# Mutating a minibinder against a Sigma-E family factor

The target is an RNA polymerase sigma-70 factor (Sigma-E family) from Micromonosporaceae.

Target sequence: MDDEYLAYVNGRLASLRRLAFLLSGSRDQADDLVQEAITKLYARWPKISRTDNVDTYVHTAIVRAFLVEKRRGWWRRTNRPAPPERAEEEAPMLRTALRRIPARQQAVLVLRFLGDHSVADVAQILGCSEGTVESQTSHGLSALRRILGPTAHAANLFPAVKIQEGGL

Starting binder: HKTMAEIFKEKFRFILEKLKKGELDDIILFAFLEVKYDFSKNKSKLSKEDVKEITKLKKETKELIQDLLEKQ

A model of the two together, with the target as the first chain:
Amino acid sequence: MDDEYLAYVNGRLASLRRLAFLLSGSRDQADDLVQEAITKLYARWPKISRTDNVDTYVHTAIVRAFLVEKRRGWWRRTNRPAPPERAEEEAPMLRTALRRIPARQQAVLVLRFLGDHSVADVAQILGCSEGTVESQTSHGLSALRRILGPTAHAANLFPAVKIQEGGL
Amino acid sequence: HKTMAEIFKEKFRFILEKLKKGELDDIILFAFLEVKYDFSKNKSKLSKEDVKEITKLKKETKELIQDLLEKQ
Repeated sequence: MDDEYLAYVNGRLASLRRLAFLLSGSRDQADDLVQEAITKLYARWPKISRTDNVDTYVHTAIVRAFLVEKRRGWWRRTNRPAPPERAEEEAPMLRTALRRIPARQQAVLVLRFLGDHSVADVAQILGCSEGTVESQTSHGLSALRRILGPTAHAANLFPAVKIQEGGL
Repeated sequence: HKTMAEIFKEKFRFILEKLKKGELDDIILFAFLEVKYDFSKNKSKLSKEDVKEITKLKKETKELIQDLLEKQ
């Protein structure tokens, strides 16, 4: 086994599992997504390890596998915990809310937030325009605000401050 | 009377202060995501110097969130 590959995987495993869990809502499904992605990475390791794009390759593999599974619908009715009666990672409101929004919006938010990908990176990962990424981000955030309610809004978190400069 | 730039700096600093106390929860994560998105949308309305300062705060906050999430 390539020591560099193992070092990469071991150093990223927790973050990859968290990304996959926020997408799927299930530890078993998250493990399947991660396992598939690292298997694909192993097959391509000699080429991919020489690039600045290893995380992007792995995140792409996870997200595309998730979107394929969502299209098939195979875990919607039999394996999906909805509404979840208990937290699988004790991660209550945001992670539950992410599962309730459309899958592409969910993927965009997870890639932008946890993957720290630029709009351009997400557009490449998802195979869409940067304009689509922006609109899906906006729609996803609006949906999350509505699901999470007023207590989760950023305005309720910060001290009351008025913007007096208008149009800045 | 606070400018838009001062509001963004305050919001990122507030989140950063919470994170330095170890207060990472779903509300803080969502707040960071919203402020980050609002900043990206309004970047053209800010001076280049303000964008540079706010981007530095955003990066520092992001790095601390990532560190805290990886410990879980």

All structures and outcomes here are computed predictions, untested in the laboratory.

## Valine in place of Leu33, tryptophan in place of Lys45

The binder's Leu33 rests against the target's Phe113 and Leu141, while its Lys45 has no lasting contact. What does mutating both do?

The predicted effect is neutral, so the starting binder remains the working design. Val33 touches only the target's Phe113, but the pose shifts and binder Gln66 meets target Arg18, perhaps compensating.

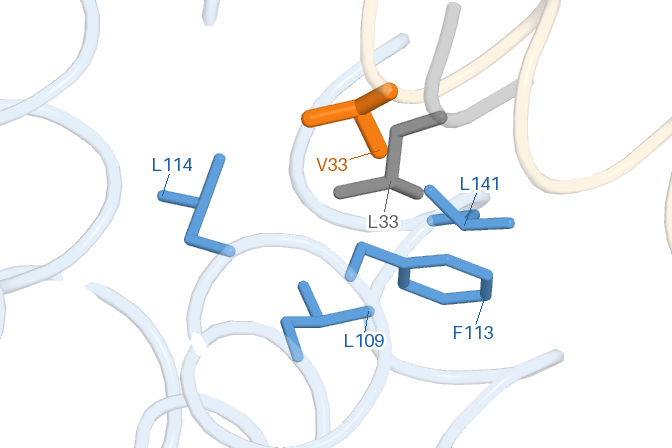
Valine (orange) in place of Leu33 (gray), with target Phe113 and Leu141 (blue). The close-ups each come from a single predicted structure, whose polar contacts are dashed; the text counts only contacts that most of the models share.

## Phenylalanine in place of Asp26, tyrosine in place of Phe30

Asp26 hydrogen-bonds to the target's backbone at Met93 and Leu94, and Phe30 touches target Leu144, Arg145 and Leu148. How do their replacements fare?

The binder is less likely to bind, by the model, and both mutations are dropped. No reliable pose emerges, though phenylalanine cannot make aspartate's side-chain hydrogen bonds, which may matter.

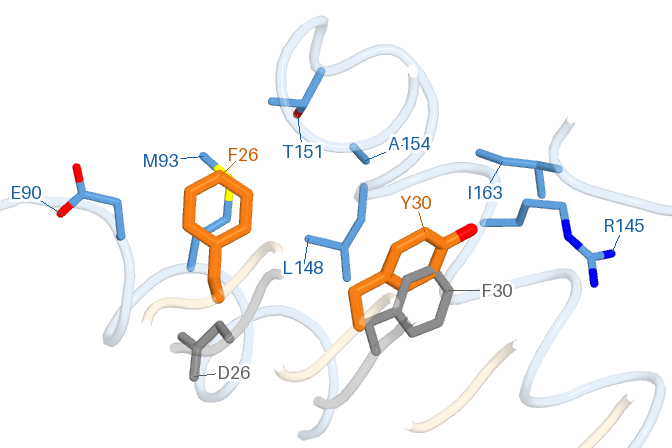
Phenylalanine in place of Asp26 and tyrosine in place of Phe30, with target Met93, Arg145 and Leu148.

## Isoleucine in place of Phe14, phenylalanine in place of Leu29

Phe14 lies against target Leu157, Phe158 and Pro159, while Leu29 grazes target Leu94. What follows when one shrinks and the other grows?

The modelled interface improves, and both mutations are kept. In a shifted pose, Ile14 retains target Phe158, and Phe29 reaches target Leu94, Leu98 and Leu114. The ring plausibly fills this hydrophobic patch better, though either mutation could contribute.

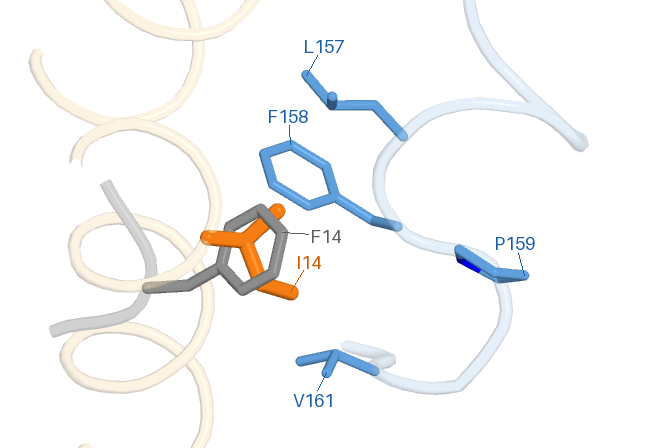
Isoleucine in place of Phe14, with target Leu157, Phe158 and Pro159.

## Serine in place of Lys2, valine in place of Asp25

Both sit in binder loops, where only Asp25 holds a contact, with target Pro92. Does changing them matter?

The result is a predicted loss, and neither stays. Neither new residue engages the target, and binder Phe29 loses target Leu98, suggesting that the loop helps position the second helix.

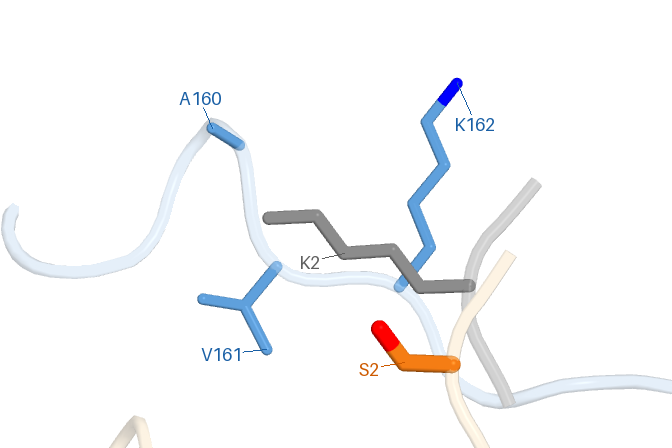
Serine in place of Lys2, with target Ala160, Val161 and Lys162.

## Glutamine in place of Tyr37, arginine in place of Ile65

Tyr37 meets target Phe113, Thr137 and Leu141, while Ile65 has no stable contact. What do more polar side chains bring?

They are expected to reduce affinity and are discarded. Gln37 misses target Phe113, and binder Phe29, Phe30 and Leu69 each lose a leucine contact. Tyrosine's ring may support the surrounding hydrophobic packing.

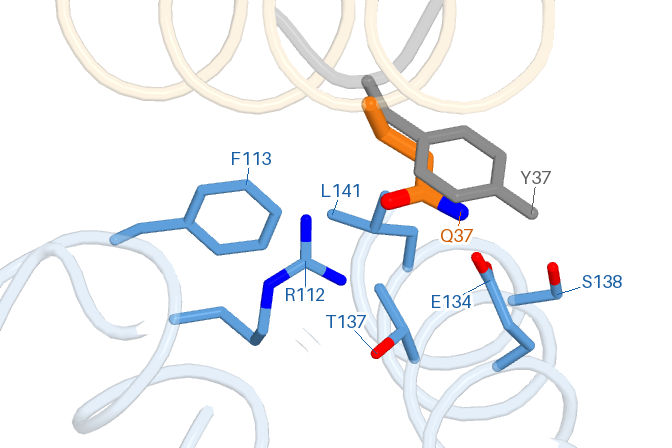
Glutamine in place of Tyr37, with target Phe113, Thr137 and Leu141.

## Serine in place of Glu10, phenylalanine in place of Lys11

On the binder's first helix, Glu10 touches target Val161 and Lys11 touches target Phe158. What comes of removing both charges?

The modelled interface deteriorates, so the working design stands. Phe11 spans both target residues, but Ser10 disengages, as do binder Lys18 and Val35. The bulky ring may unsettle nearby packing.

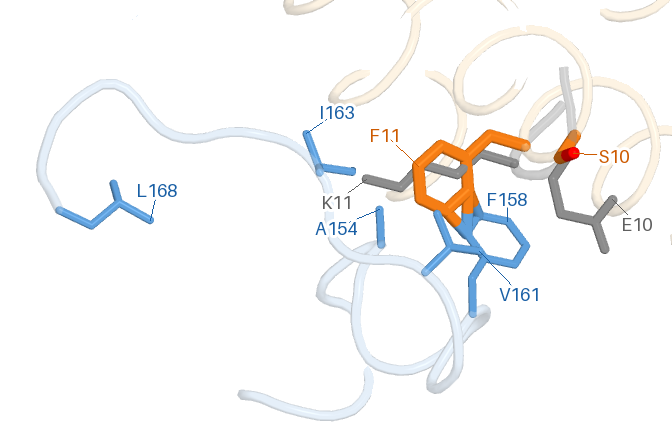
Serine in place of Glu10 and phenylalanine in place of Lys11, with target Phe158 and Val161.

## Tyrosine in place of Glu10, valine in place of Lys11

With Glu10 still on target Val161 and Lys11 on target Phe158, what if the ring goes at position 10?

The predicted effect is negative, and the pair is dropped. Both contacts survive and Val11 adds target Val161, but binder Ile7 leaves target Ile163 and binder Lys18 leaves target Leu157. Those losses may outweigh the addition.

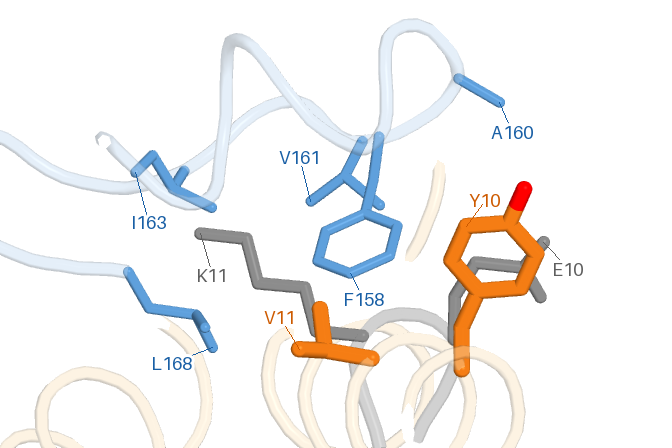
Tyrosine in place of Glu10 and valine in place of Lys11, with target Phe158 and Val161.

## Valine in place of Lys11, alanine in place of Gln72

Lys11 leans on target Phe158, and the backbone of the binder's terminal Gln72 hydrogen-bonds to target Arg27. How does this round go?

Binding becomes less likely, by the model, and neither mutation is retained. The pose is too uncertain to explain why, although repeated setbacks suggest that lysine's long, flexible chain suits position 11.

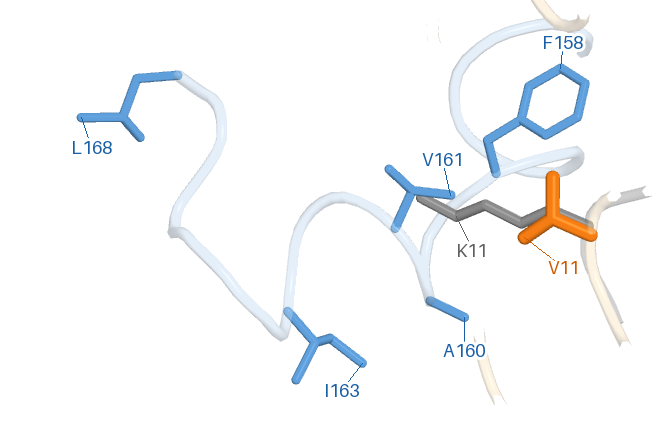
Valine in place of Lys11, with target Phe158 and Val161.

## Leucine in place of Lys11 and of Phe29

Lys11 contacts target Phe158, while Phe29 sits among target Leu94, Leu98 and Leu114. What does leucine do at both sites?

A large predicted loss rules the pair out, and no dependable pose is found. Removing the ring from the leucine patch may compound a cost of replacing Lys11.

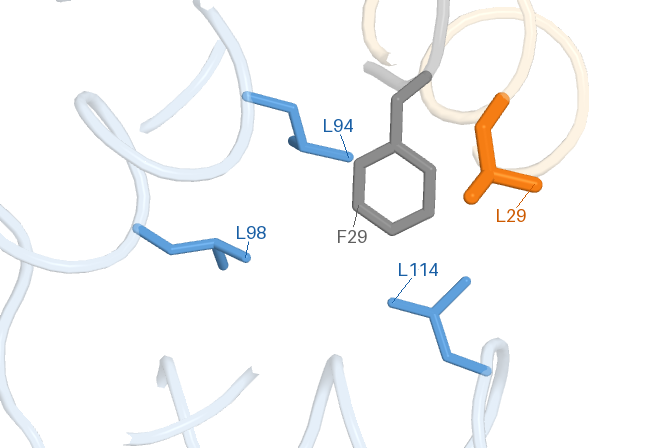
Leucine in place of Phe29, with target Leu94, Leu98 and Leu114.

## Isoleucine in place of Leu46 and of Gln66

Leu46, in a binder loop, has no steady partner, and Gln66, on the third helix, brushes target Arg18 and Leu114. What does isoleucine change?

The pair is expected to enhance affinity greatly and joins the working design. Ile66 settles against target Arg18 and Leu22, and binder Glu70 gains target Phe21. Since Ile46 makes no lasting contact, nonpolar packing at 66 is the likelier cause, though it is not tested alone.

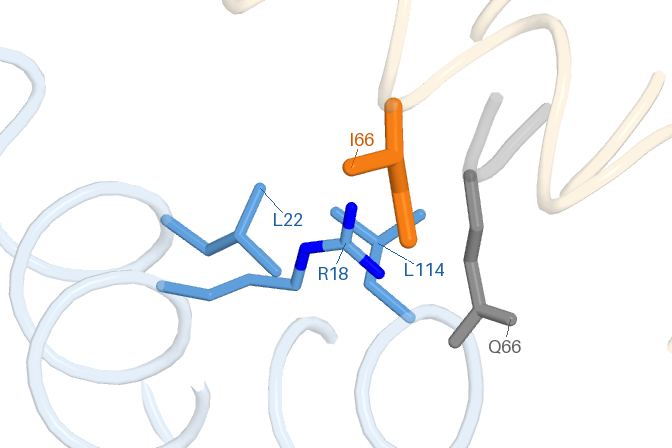
Isoleucine in place of Gln66, with target Arg18, Leu22 and Leu114.

## Glycine in place of Asp26, arginine in place of Lys62

Asp26 now hydrogen-bonds to the target's backbone at Arg95 and Ala97 and touches its Leu148. Lys62 meets target Leu114 and forms a salt bridge with target Asp116. What happens when both change?

The modelled interface deteriorates sharply, and both mutations are rejected. In a different pose, Arg62 keeps the bridge and adds contacts, while Gly26 holds nothing. Losing the aspartate anchor probably matters more.

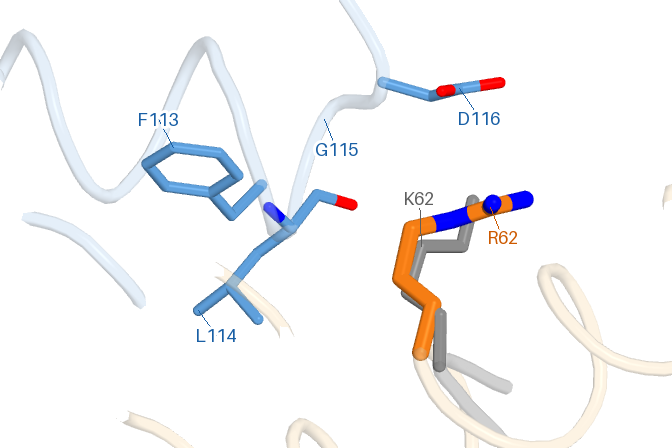
Arginine in place of Lys62, with target Phe113, Leu114 and Asp116.

## Glutamine in place of Glu63, tryptophan in place of Glu70

Glu63 skims target Arg18. Glu70 forms a salt bridge with that arginine, touches target Phe21 and bonds through its backbone to target Arg27. How do uncharged replacements compare?

The predicted effect is strongly negative, so the glutamates stay. Trp70 lies against target Arg17, Phe21 and Arg27, but the bridge disappears and binder Ile66 loses target Leu22. This arginine-rich patch seems to prefer negative charge to bulk.

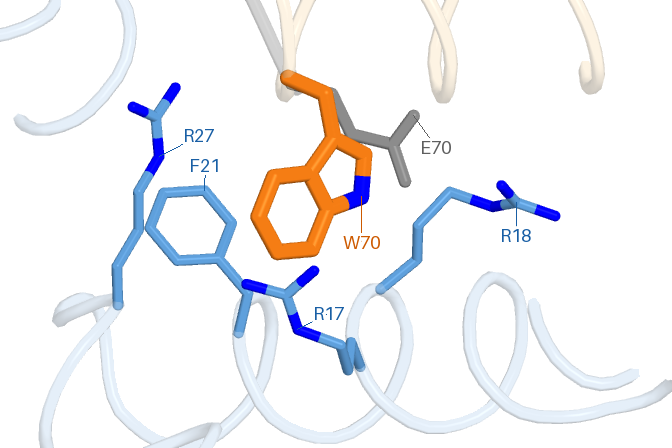
Tryptophan in place of Glu70, with target Arg17, Arg18, Phe21 and Arg27.

## Tyrosine in place of Ile15, methionine in place of Ile27

Ile15 touches target Phe158, and Ile27 touches target Ala152. What do longer side chains do here?

This variant is far less likely to bind, by the model, and is set aside. Without a trustworthy pose, crowding is only a guess.

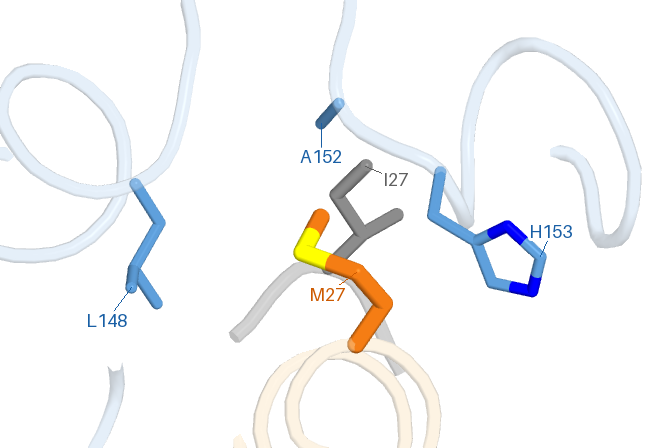
Methionine in place of Ile27, with target Leu148, Ala152 and His153.

## Leucine in place of Lys2, glycine in place of Lys36

Lys2 has no regular contact. Lys36 touches target Phe113, hydrogen-bonds to its backbone and forms a salt bridge with target Asp116. What follows from replacing both lysines?

The round yields a predicted gain, and both mutations carry forward. Leu2 stays unengaged and Gly36 hardly reaches the target, but binder Phe32 gains target Phe113 and binder Ser40 hydrogen-bonds to target Arg112. Removing the long side chain may let these neighbours approach.

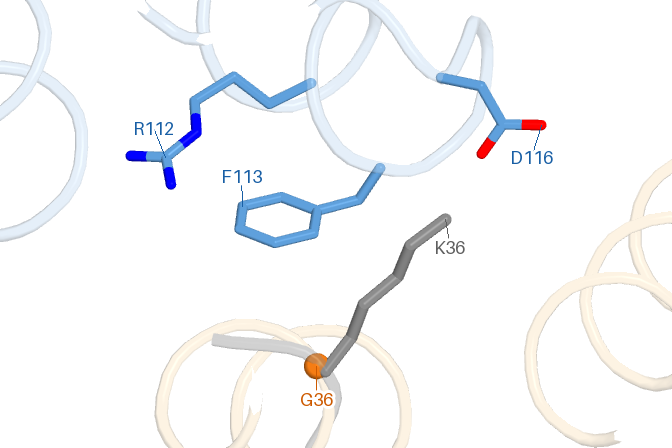
Glycine in place of Lys36, with target Arg112, Phe113 and Asp116.

## Leucine in place of Phe30, tryptophan in place of Ile65

Phe30 nestles among target Leu141, Leu144, Arg145, Leu148 and Ala152, while Ile65 grazes target Leu114. What does redistributing their bulk do?

It is expected to reduce affinity greatly, leaving the working design unchanged. Trp65 reaches target Leu94 and Leu114, but Leu30 misses target Leu141 and Ala152. Leucine may be too small, or tryptophan may displace binder Phe32, which loses target Phe113.

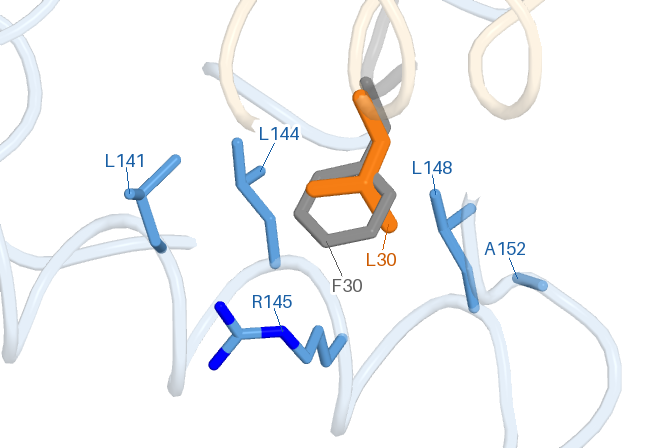
Leucine in place of Phe30, with target Leu141, Leu148 and Ala152.

## Isoleucine in place of Glu10, phenylalanine in place of Leu24

Glu10 touches target Val161, and Leu24, in a binder loop, touches target Leu94. How do these nonpolar replacements fare?

Predicted binding is essentially unchanged, and neither is adopted. Ile10 loses its contact and Phe24 moves to target Met93, suggesting that both original contacts are peripheral.

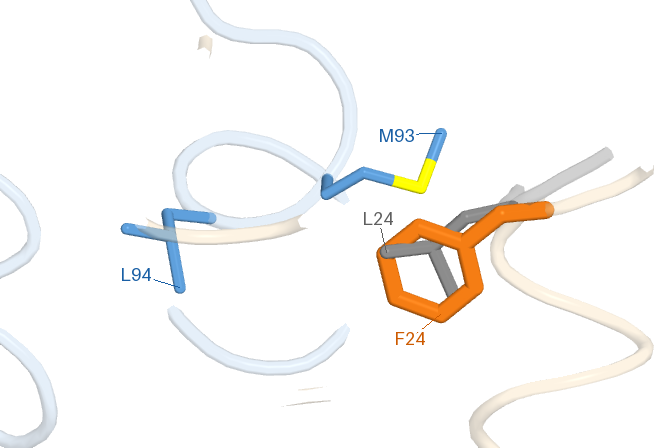
Phenylalanine in place of Leu24, with target Met93 and Leu94.

## What this target wants

The best design overall is: HLTMAEIFKEKFRIILEKLKKGELDDIIFFAFLEVGYDFSKNKSKISKEDVKEITKLKKETKELIIDLLEKQ

It carries the mutations to Leu2, Ile14, Phe29, Gly36, Ile46 and Ile66, with a confidently modelled interface and a large predicted gain over the start.

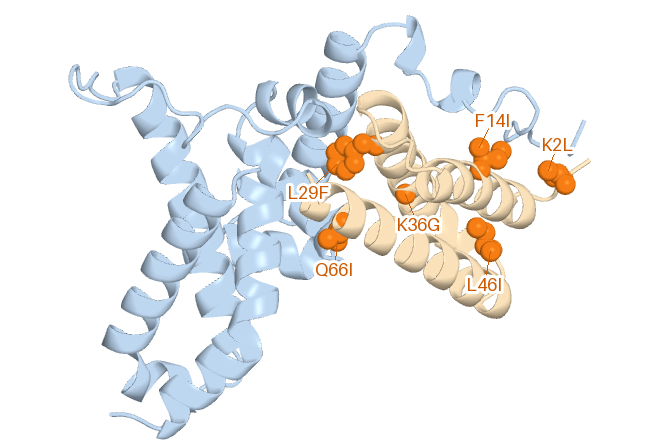
The final complex, with the target pale blue, the binder pale orange and mutated side chains as orange spheres.

The predictions favor a hydrophobic face on the binder's second helix: Phe29 against target Leu98 and Leu114, Phe30 along the target's Leu141 to Ala152 stretch, and Leu33 and Tyr37 against target Phe113 and Leu141. Valine appears tolerable at 33, and a minimal side chain seems to suit 36. Elsewhere they favor binder Ile14 and Ile15 on target Phe158, and binder Ile66 on target Arg18 and Leu22.

The favored polar anchors are binder Asp26 at the target's backbone, a positive Lys62 opposite target Asp116, and binder glutamates at 34, facing target Arg145, and at 63 and 70, facing target Arg18.

Because mutations come in pairs, individual effects remain inferences. Still, the predictions argue against hydrophobic replacements for binder Lys11, removing the acids at 26 and 70, losing the rings at 29, 30 and 37, and adding bulk at 65.